A methionine lies in the middle of this binding site, on a strand where a helix and the tail of the binder both reach it. It belongs to the target, a DUF469 family protein from Pseudomonadota, and the sequence used here may be a single domain of that protein.

Target sequence: MSALDAVSRRRISKLNPRQRKKLHVAEYQELGFDIHVTFKAPLDDAAMTAFINDTLDYADQRGWMLGGLGGHLPLTETSAFVCKAARGSLGEEDRDAFVAWFKARADVATATADALVDVWHGWLE

Starting minibinder, 64 residues: MKKFQKEALKKLKKKVKDPQAIKRAKKIIEQTDADRIELYKDGRSVLTFYDKDGNEIAFIYVPQ

Predicted structure:
Amino acid sequence: MSALDAVSRRRISKLNPRQRKKLHVAEYQELGFDIHVTFKAPLDDAAMTAFINDTLDYADQRGWMLGGLGGHLPLTETSAFVCKAARGSLGEEDRDAFVAWFKARADVATATADALVDVWHGWLE
Amino acid sequence: MKKFQKEALKKLKKKVKDPQAIKRAKKIIEQTDADRIELYKDGRSVLTFYDKDGNEIAFIYVPQ
């Protein structure tokens, strides 16, 4: 049974604060987002490595966890999930700025992000 | 958790001090269908996930 199923089967209002913190619900919910990127031309191994390293630099400066970014070479598109490493949520401002950063890159044709989602219960399924 | 997953998490804990980041990383490790996990030893804390054929199928970056 997934953690999401356990939370869905139990009223959150019946949990004490310690339980809510452990399960990351209610006031302890944490939000993140997915980003989807396409490239103007397919990336070879060197270009993909540079793209990934630049993206990791962006995340490192902000204390974010980042995953995905992979795919088959030559890389025409990729996706990433993004969330805080520490407690707390990313917001729409963080999402929109990251999208704008991708769009400013010479190698990126399009970049979009999904709506904010619960990092513990929303996309880990 | 399988033995290789526990070993990867143990190595990550040596580099990453934030217990919440570790908890998040553990969840991802448990939910990624991989055969092998490697941690980069230098620079950033990146776990790389491989399938049974040796293909890289995913990675995650966990800030220190």

Every structure and every effect on binding described here is predicted by computer, and none is measured in a laboratory.

At the outset, the binder's third strand pairs with the target backbone at L66 and G68, while its second helix lies against target M65, A85 and W120. Target residues are always identified as such, and all others are the binder's. Each mutant is made from, and compared with, the working design, meaning the best so far.

## Mutant 1

Problem: What follows from R to K at position 24, in the second helix, together with K to F at position 41, in a loop?

Solution: This mutant is expected to be a much stronger binder and becomes the working design. R24 rested against target M65, C83 and W120. K24 forms a salt bridge with target E30 and hydrogen bonds to the target backbone at K84, A85 and A86, which suggests that its compact amine fits this polar niche. Position 41 has no steady contact before or after, though the paired mutations prevent assigning credit.

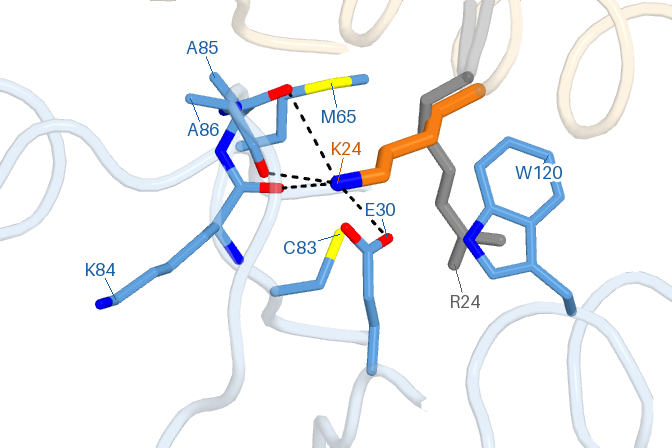
R to K at position 24, with the old side chain gray, the new one orange, and target residues including E30, M65 and A85 blue. Dashes in these pictures mark polar contacts in a single prediction; the text goes by what most predictions agree on, which may be fewer bonds.

## Mutant 2

Problem: How does the second helix take A to I at position 21 with K to F at position 23?

Solution: A weaker binder is expected, so neither mutation is kept. I21 still touches target A85 but loses alanine's backbone hydrogen bond to it, and V62 leaves target M65. F23 lies against target W120, as lysine did. The branched isoleucine may fit awkwardly, but its effect is not isolated.

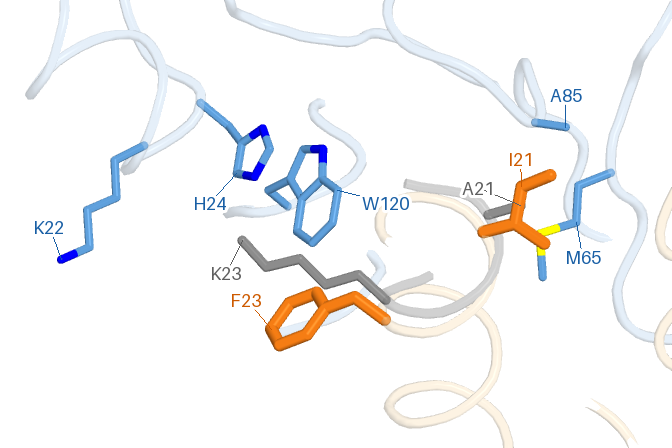
A to I at position 21 and K to F at position 23, near target H24, A85 and W120.

## Mutant 3

Problem: What about A to Y at position 21, paired with P to W at position 63 in the tail?

Solution: The pair is expected to give a much weaker binder and is dropped. Proline nestled among target G63, W64, M65 and A85, whereas tryptophan reaches only target D60. Y21 touches target M65 and A85 without the backbone hydrogen bond. Either ring may be too bulky for this corner.

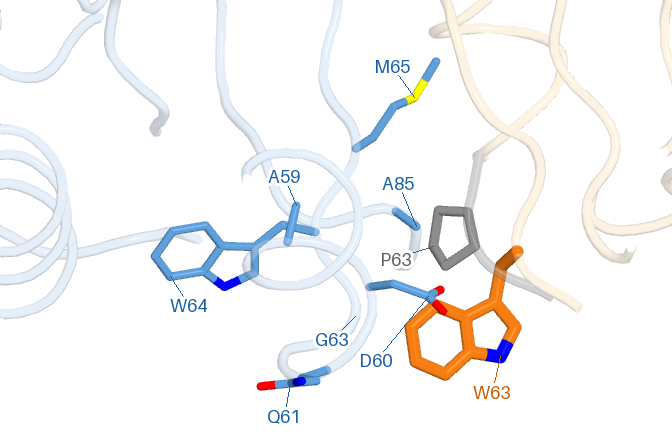
P to W at position 63, with target D60, G63, W64, M65 and A85.

## Mutant 4

Problem: Does reversing a charge in the first helix, K to E at position 11, matter?

Solution: Predicted binding is about the same, and K11 stays. Neither side chain has a steady target contact, which probably explains the tolerance.

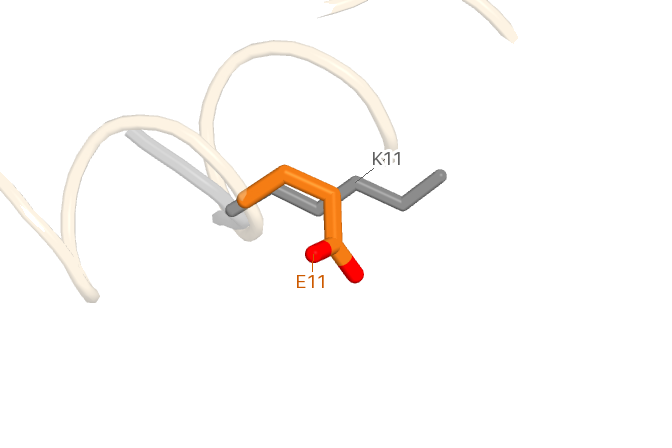
K to E at position 11, with no target residue close enough to draw.

## Mutant 5

Problem: What comes of I to L at position 60, in the third strand?

Solution: The result is expected to be a stronger binder, and L60 joins the working design. Both isomers only graze target M65, L66 and G67. Elsewhere, R44 comes to rest against target L56, but the contacts do not clearly explain the gain.

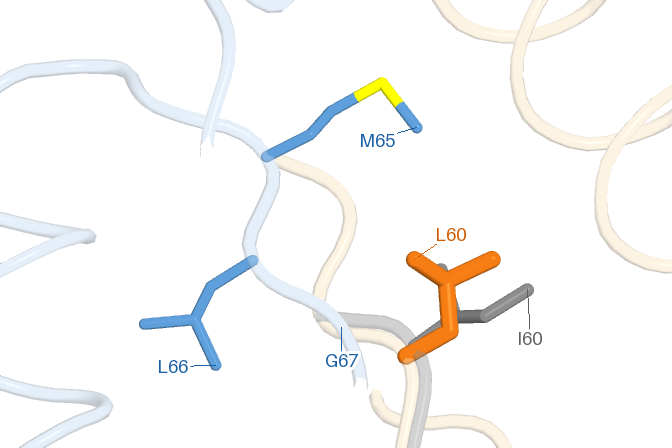
I to L at position 60, beside target M65, L66 and G67.

## Mutant 6

Problem: How does K to D at position 24, in the second helix, fare?

Solution: It is expected to be a much weaker binder, so K24 remains. Lysine linked target E30 and the nearby backbone, whereas this mutant cannot be placed reliably on the target. Aspartate is short and negative, so it presumably misses those hydrogen bonds and repels target E30.

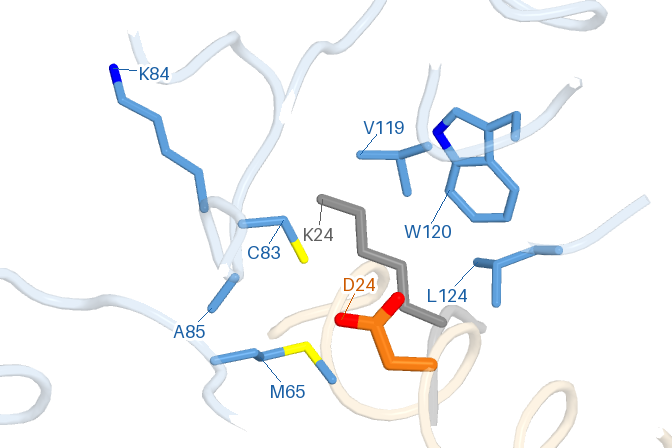
K to D at position 24, laid onto the earlier design's pose, near target M65, K84, A85 and W120.

## Mutant 7

Problem: What does A to L at position 21 do on its own?

Solution: An about equally strong binder is expected, and alanine stays. Leucine touches target A85 without the backbone hydrogen bond, and K24 loses its bonds to target A85 and A86. These bonds appear dispensable here, so losing the one at position 21 is unlikely to explain mutants 2 and 3 by itself.

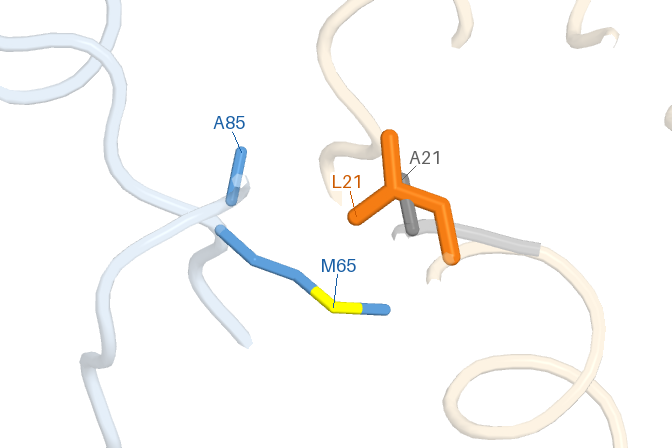
A to L at position 21, next to target M65 and A85.

## Mutant 8

Problem: What happens with D to P at position 18, in a loop, and I to N at position 57, in the third strand?

Solution: A much weaker binder is expected, and both are set aside. D18 brushed target A85 and A86, while proline has no steady contact. N57, like isoleucine, only skims target G71 and H72. The whole binder shifts, and K23 loses target H24 and W120. A stiffer loop or a more polar strand may disturb the binder's own shape.

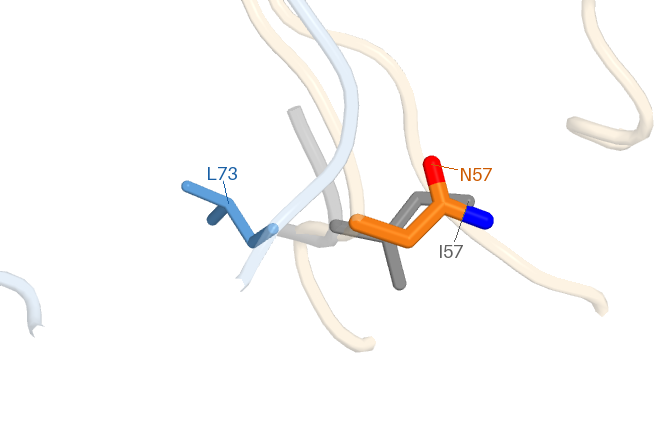
I to N at position 57 near target L73, with the old binder laid onto the new pose.

## Mutant 9

Problem: How does K to Y at position 27, in the second helix, turn out?

Solution: This is expected to be a much weaker binder, so K27 is retained. Lysine lay against target L124, but tyrosine settles on target W120. K24 and Q31 also lose their contacts with target L124, and K24 its hydrogen bond to target A85. The rigid ring seems to unseat its neighbours along the helix.

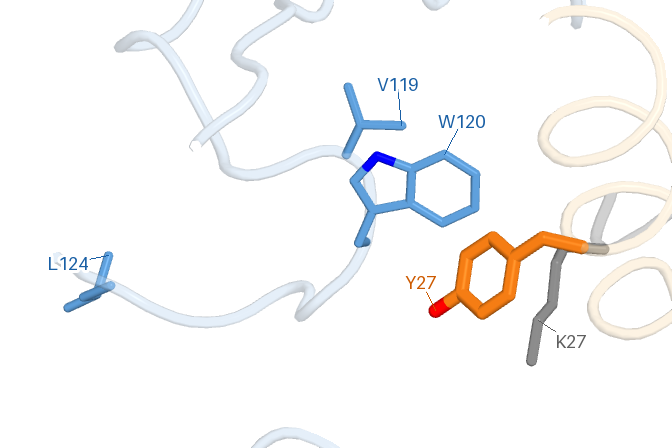
K to Y at position 27, with target V119, W120 and L124.

## Mutant 10

Problem: What is the effect of removing a loop charge, D to N at position 51?

Solution: Little change in binding is predicted, and D51 stays. Aspartate's hydrogen bond to target H72 disappears with no replacement from asparagine, suggesting that it contributes little.

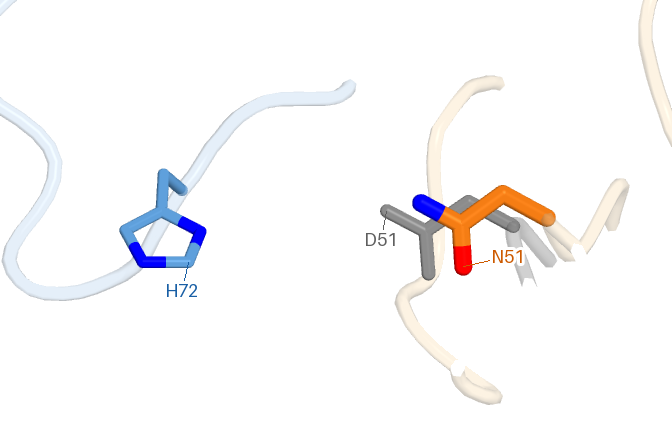
D to N at position 51, near target H72.

## Mutant 11

Problem: What is the effect of removing another loop charge, E to I at position 56?

Solution: A stronger binder is expected, and this becomes the working design. Glutamate sat close to the like charge of target D45. Isoleucine probably relieves that repulsion, and it keeps the backbone hydrogen bond to target G71. F41 also now settles against M48, T49 and I52 on the target's helix, a largely nonpolar patch suited to its ring.

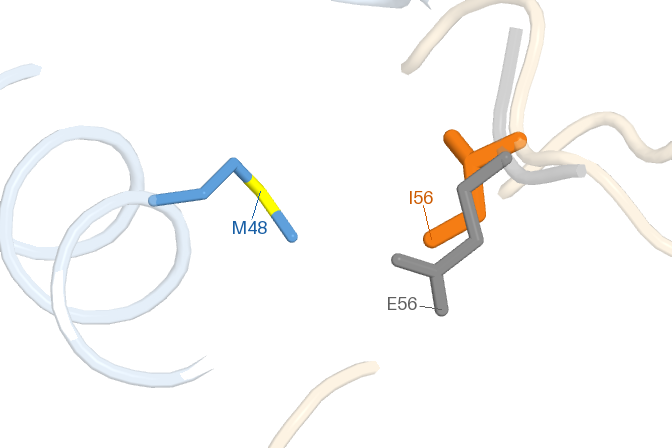
E to I at position 56, with target M48.

## Mutant 12

Problem: Where do K to H at position 23 and F to A at position 41 lead?

Solution: Together they are expected to make a weaker binder, and neither is carried forward. H23 stays against target W120 but lacks lysine's hydrogen bond to target H24. Alanine gives up the ring's contacts with target M48, T49 and I52. Uncovering that patch is a plausible cause, though either mutation could contribute.

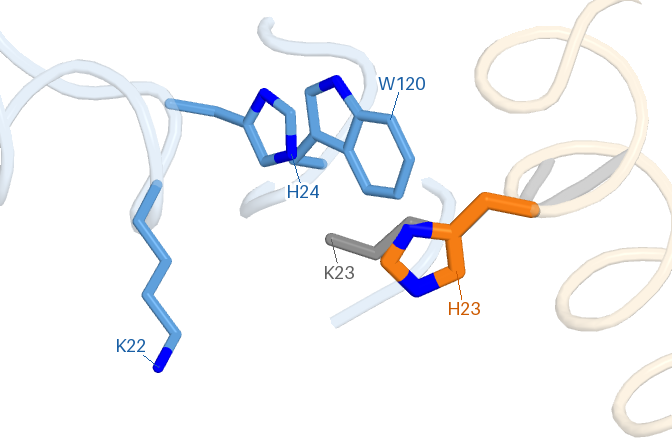
K to H at position 23, beside target K22, H24 and W120.

## Mutant 13

Problem: What results from V to M at position 46, in a loop, plus F to Y at position 59, in the third strand?

Solution: The mutant is expected to be a much weaker binder and is discarded. Valine sat against target L56, which methionine merely brushes. Y59 keeps phenylalanine's contacts with target I52, G68 and L69, while F41 loses target M48. The hydroxyl may be unwelcome among nonpolar residues, or methionine may fit poorly; this pair cannot tell us which.

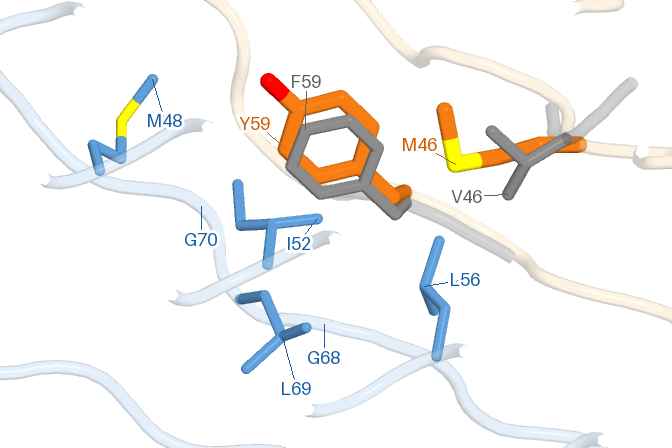
F to Y at position 59 and V to M at position 46, with target I52, L56 and L69.

## Mutant 14

Problem: Does I to L at position 56 of the binder make a difference?

Solution: A comparable binder is expected, so I56 remains. Leucine loses the backbone hydrogen bond to target G71 and only skirts that loop. Being rid of glutamate's charge probably matters more here than the exact nonpolar shape.

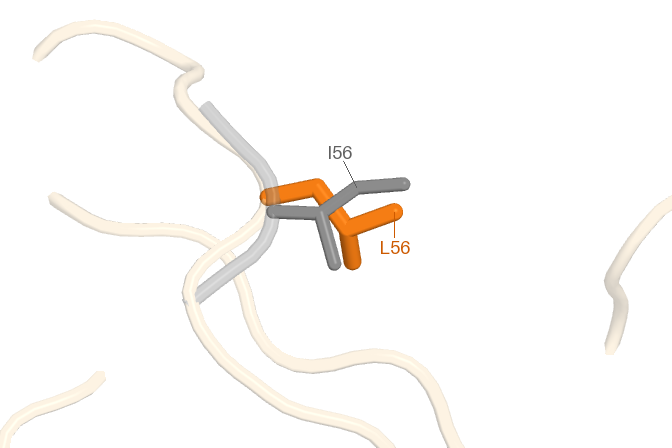
I to L at position 56, with no target residue near enough to show.

## Mutant 15

Problem: How do F to L at position 41 and L to I at position 60 combine?

Solution: They are expected to yield a much weaker binder, and the working design stands. L41 has no steady hold on target M48, T49 or I52, and D42 and R44 lose hydrogen bonds to target N53. I60 touches target G67 but undoes the favourable mutation of mutant 5. That reversal probably explains some of the drop, and the missing ring may add to it.

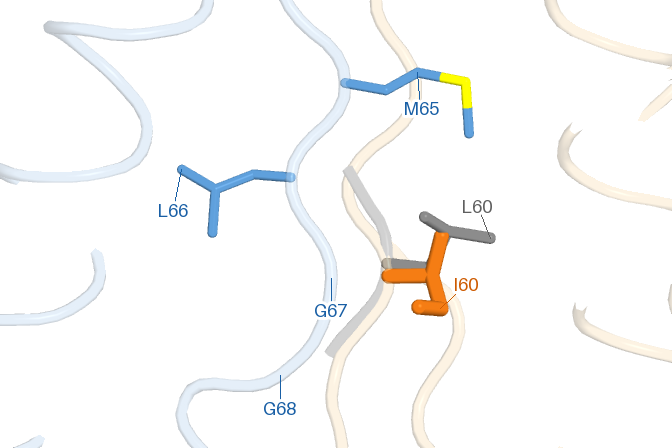
L to I at position 60, along target M65, L66, G67 and G68.

## Mutant 16

Problem: What does Q to R at position 31, in the second helix, bring?

Solution: Expected binding hardly moves, and Q31 is kept. Glutamine bonded to the backbone of target L124, while arginine bonds to that of target W123 and leans on the same residue. The exchange looks roughly even.

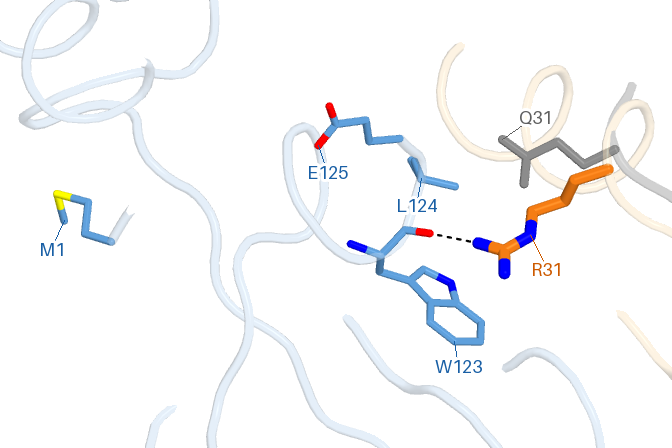
Q to R at position 31, near target W123, L124 and E125.

## Mutant 17

Problem: How does K to F at position 23 behave alone?

Solution: It is expected to be a similar binder, and K23 stays. Phenylalanine keeps the contact with target W120 and loses the hydrogen bond to target H24. That bond seems optional, which points toward the partner mutations in mutants 2 and 12 without proving them responsible.

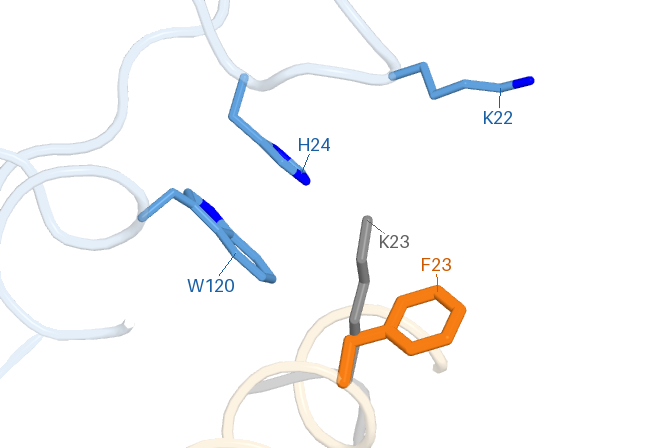
K to F at position 23, with target K22, H24 and W120.

## Mutant 18

Problem: What follows from a larger loop residue, N to Y at position 55?

Solution: Binding is predicted to stay about level, so N55 remains. Asparagine both touched target H72 and hydrogen bonded to it. Tyrosine keeps only the packing, apparently at little cost.

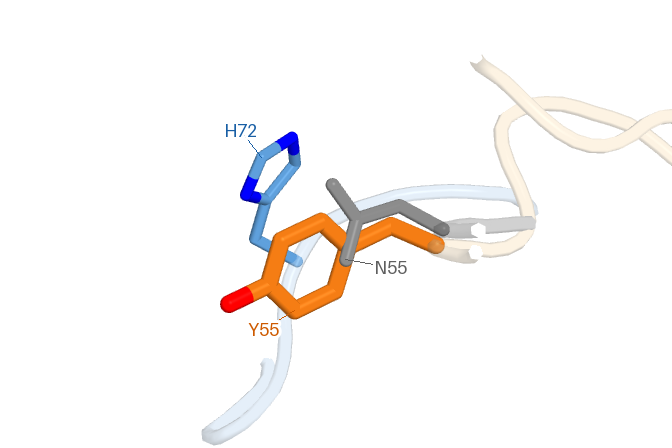
N to Y at position 55, beside target H72.

## Mutant 19

Problem: What follows from a smaller one, N to S at position 55?

Solution: This too is expected to be a binder of similar strength, and it is not adopted. Serine scarcely reaches target H72, so neither asparagine's hydrogen bond nor its packing appears essential.

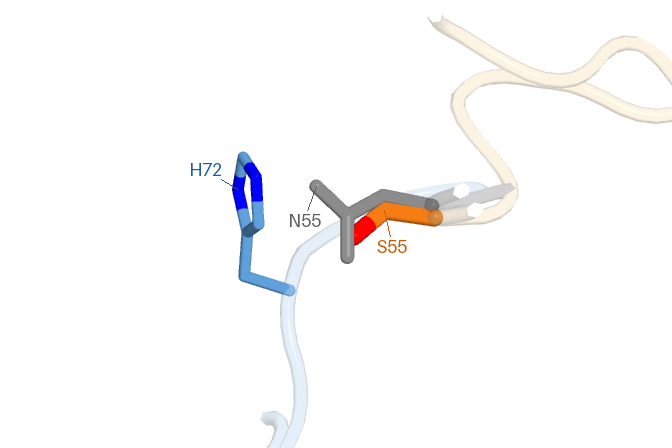
N to S at position 55, beside target H72.

## The resulting design

The best design overall is mutant 11, which is expected to be a much stronger binder than the start. It carries R to K at position 24, K to F at position 41, E to I at position 56 and I to L at position 60.

Final sequence: MKKFQKEALKKLKKKVKDPQAIKKAKKIIEQTDADRIELYFDGRSVLTFYDKDGNIIAFLYVPQ

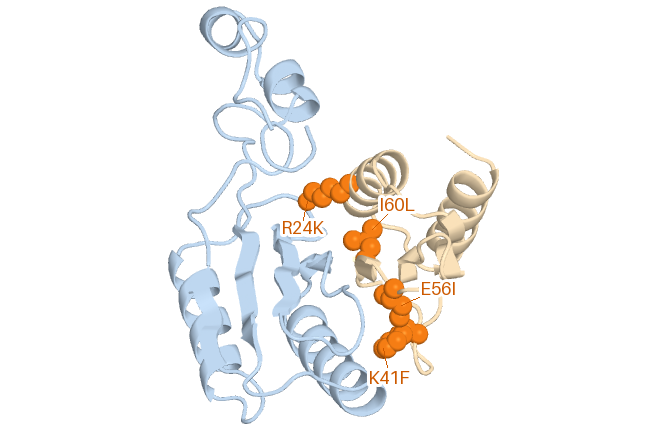
The whole final complex, with the target pale blue, the binder pale orange and the side chains that differ from the start as orange spheres.

## What this target wants

On the binder's helix, the predictions favour lysine at position 24, reaching target E30 and the backbone around target A85, and lysine over tyrosine at position 27. Along the strand and tail, they favour keeping F59 and Y61 paired with the target backbone, leucine at 60 and proline at 63. In the loops, they prefer phenylalanine at 41, against target M48 and I52, and an uncharged aliphatic residue at 56. Positions 11, 23, 31, 51 and 55 tolerate the single mutations tried.

The predictions argue against acidic residues at 24 and 56. They also disfavour isoleucine or tyrosine at 21, tryptophan at 63, smaller residues at 41, proline at 18, methionine at 46 and added polarity at 57 or 59, although each of these cautions rests on paired mutations.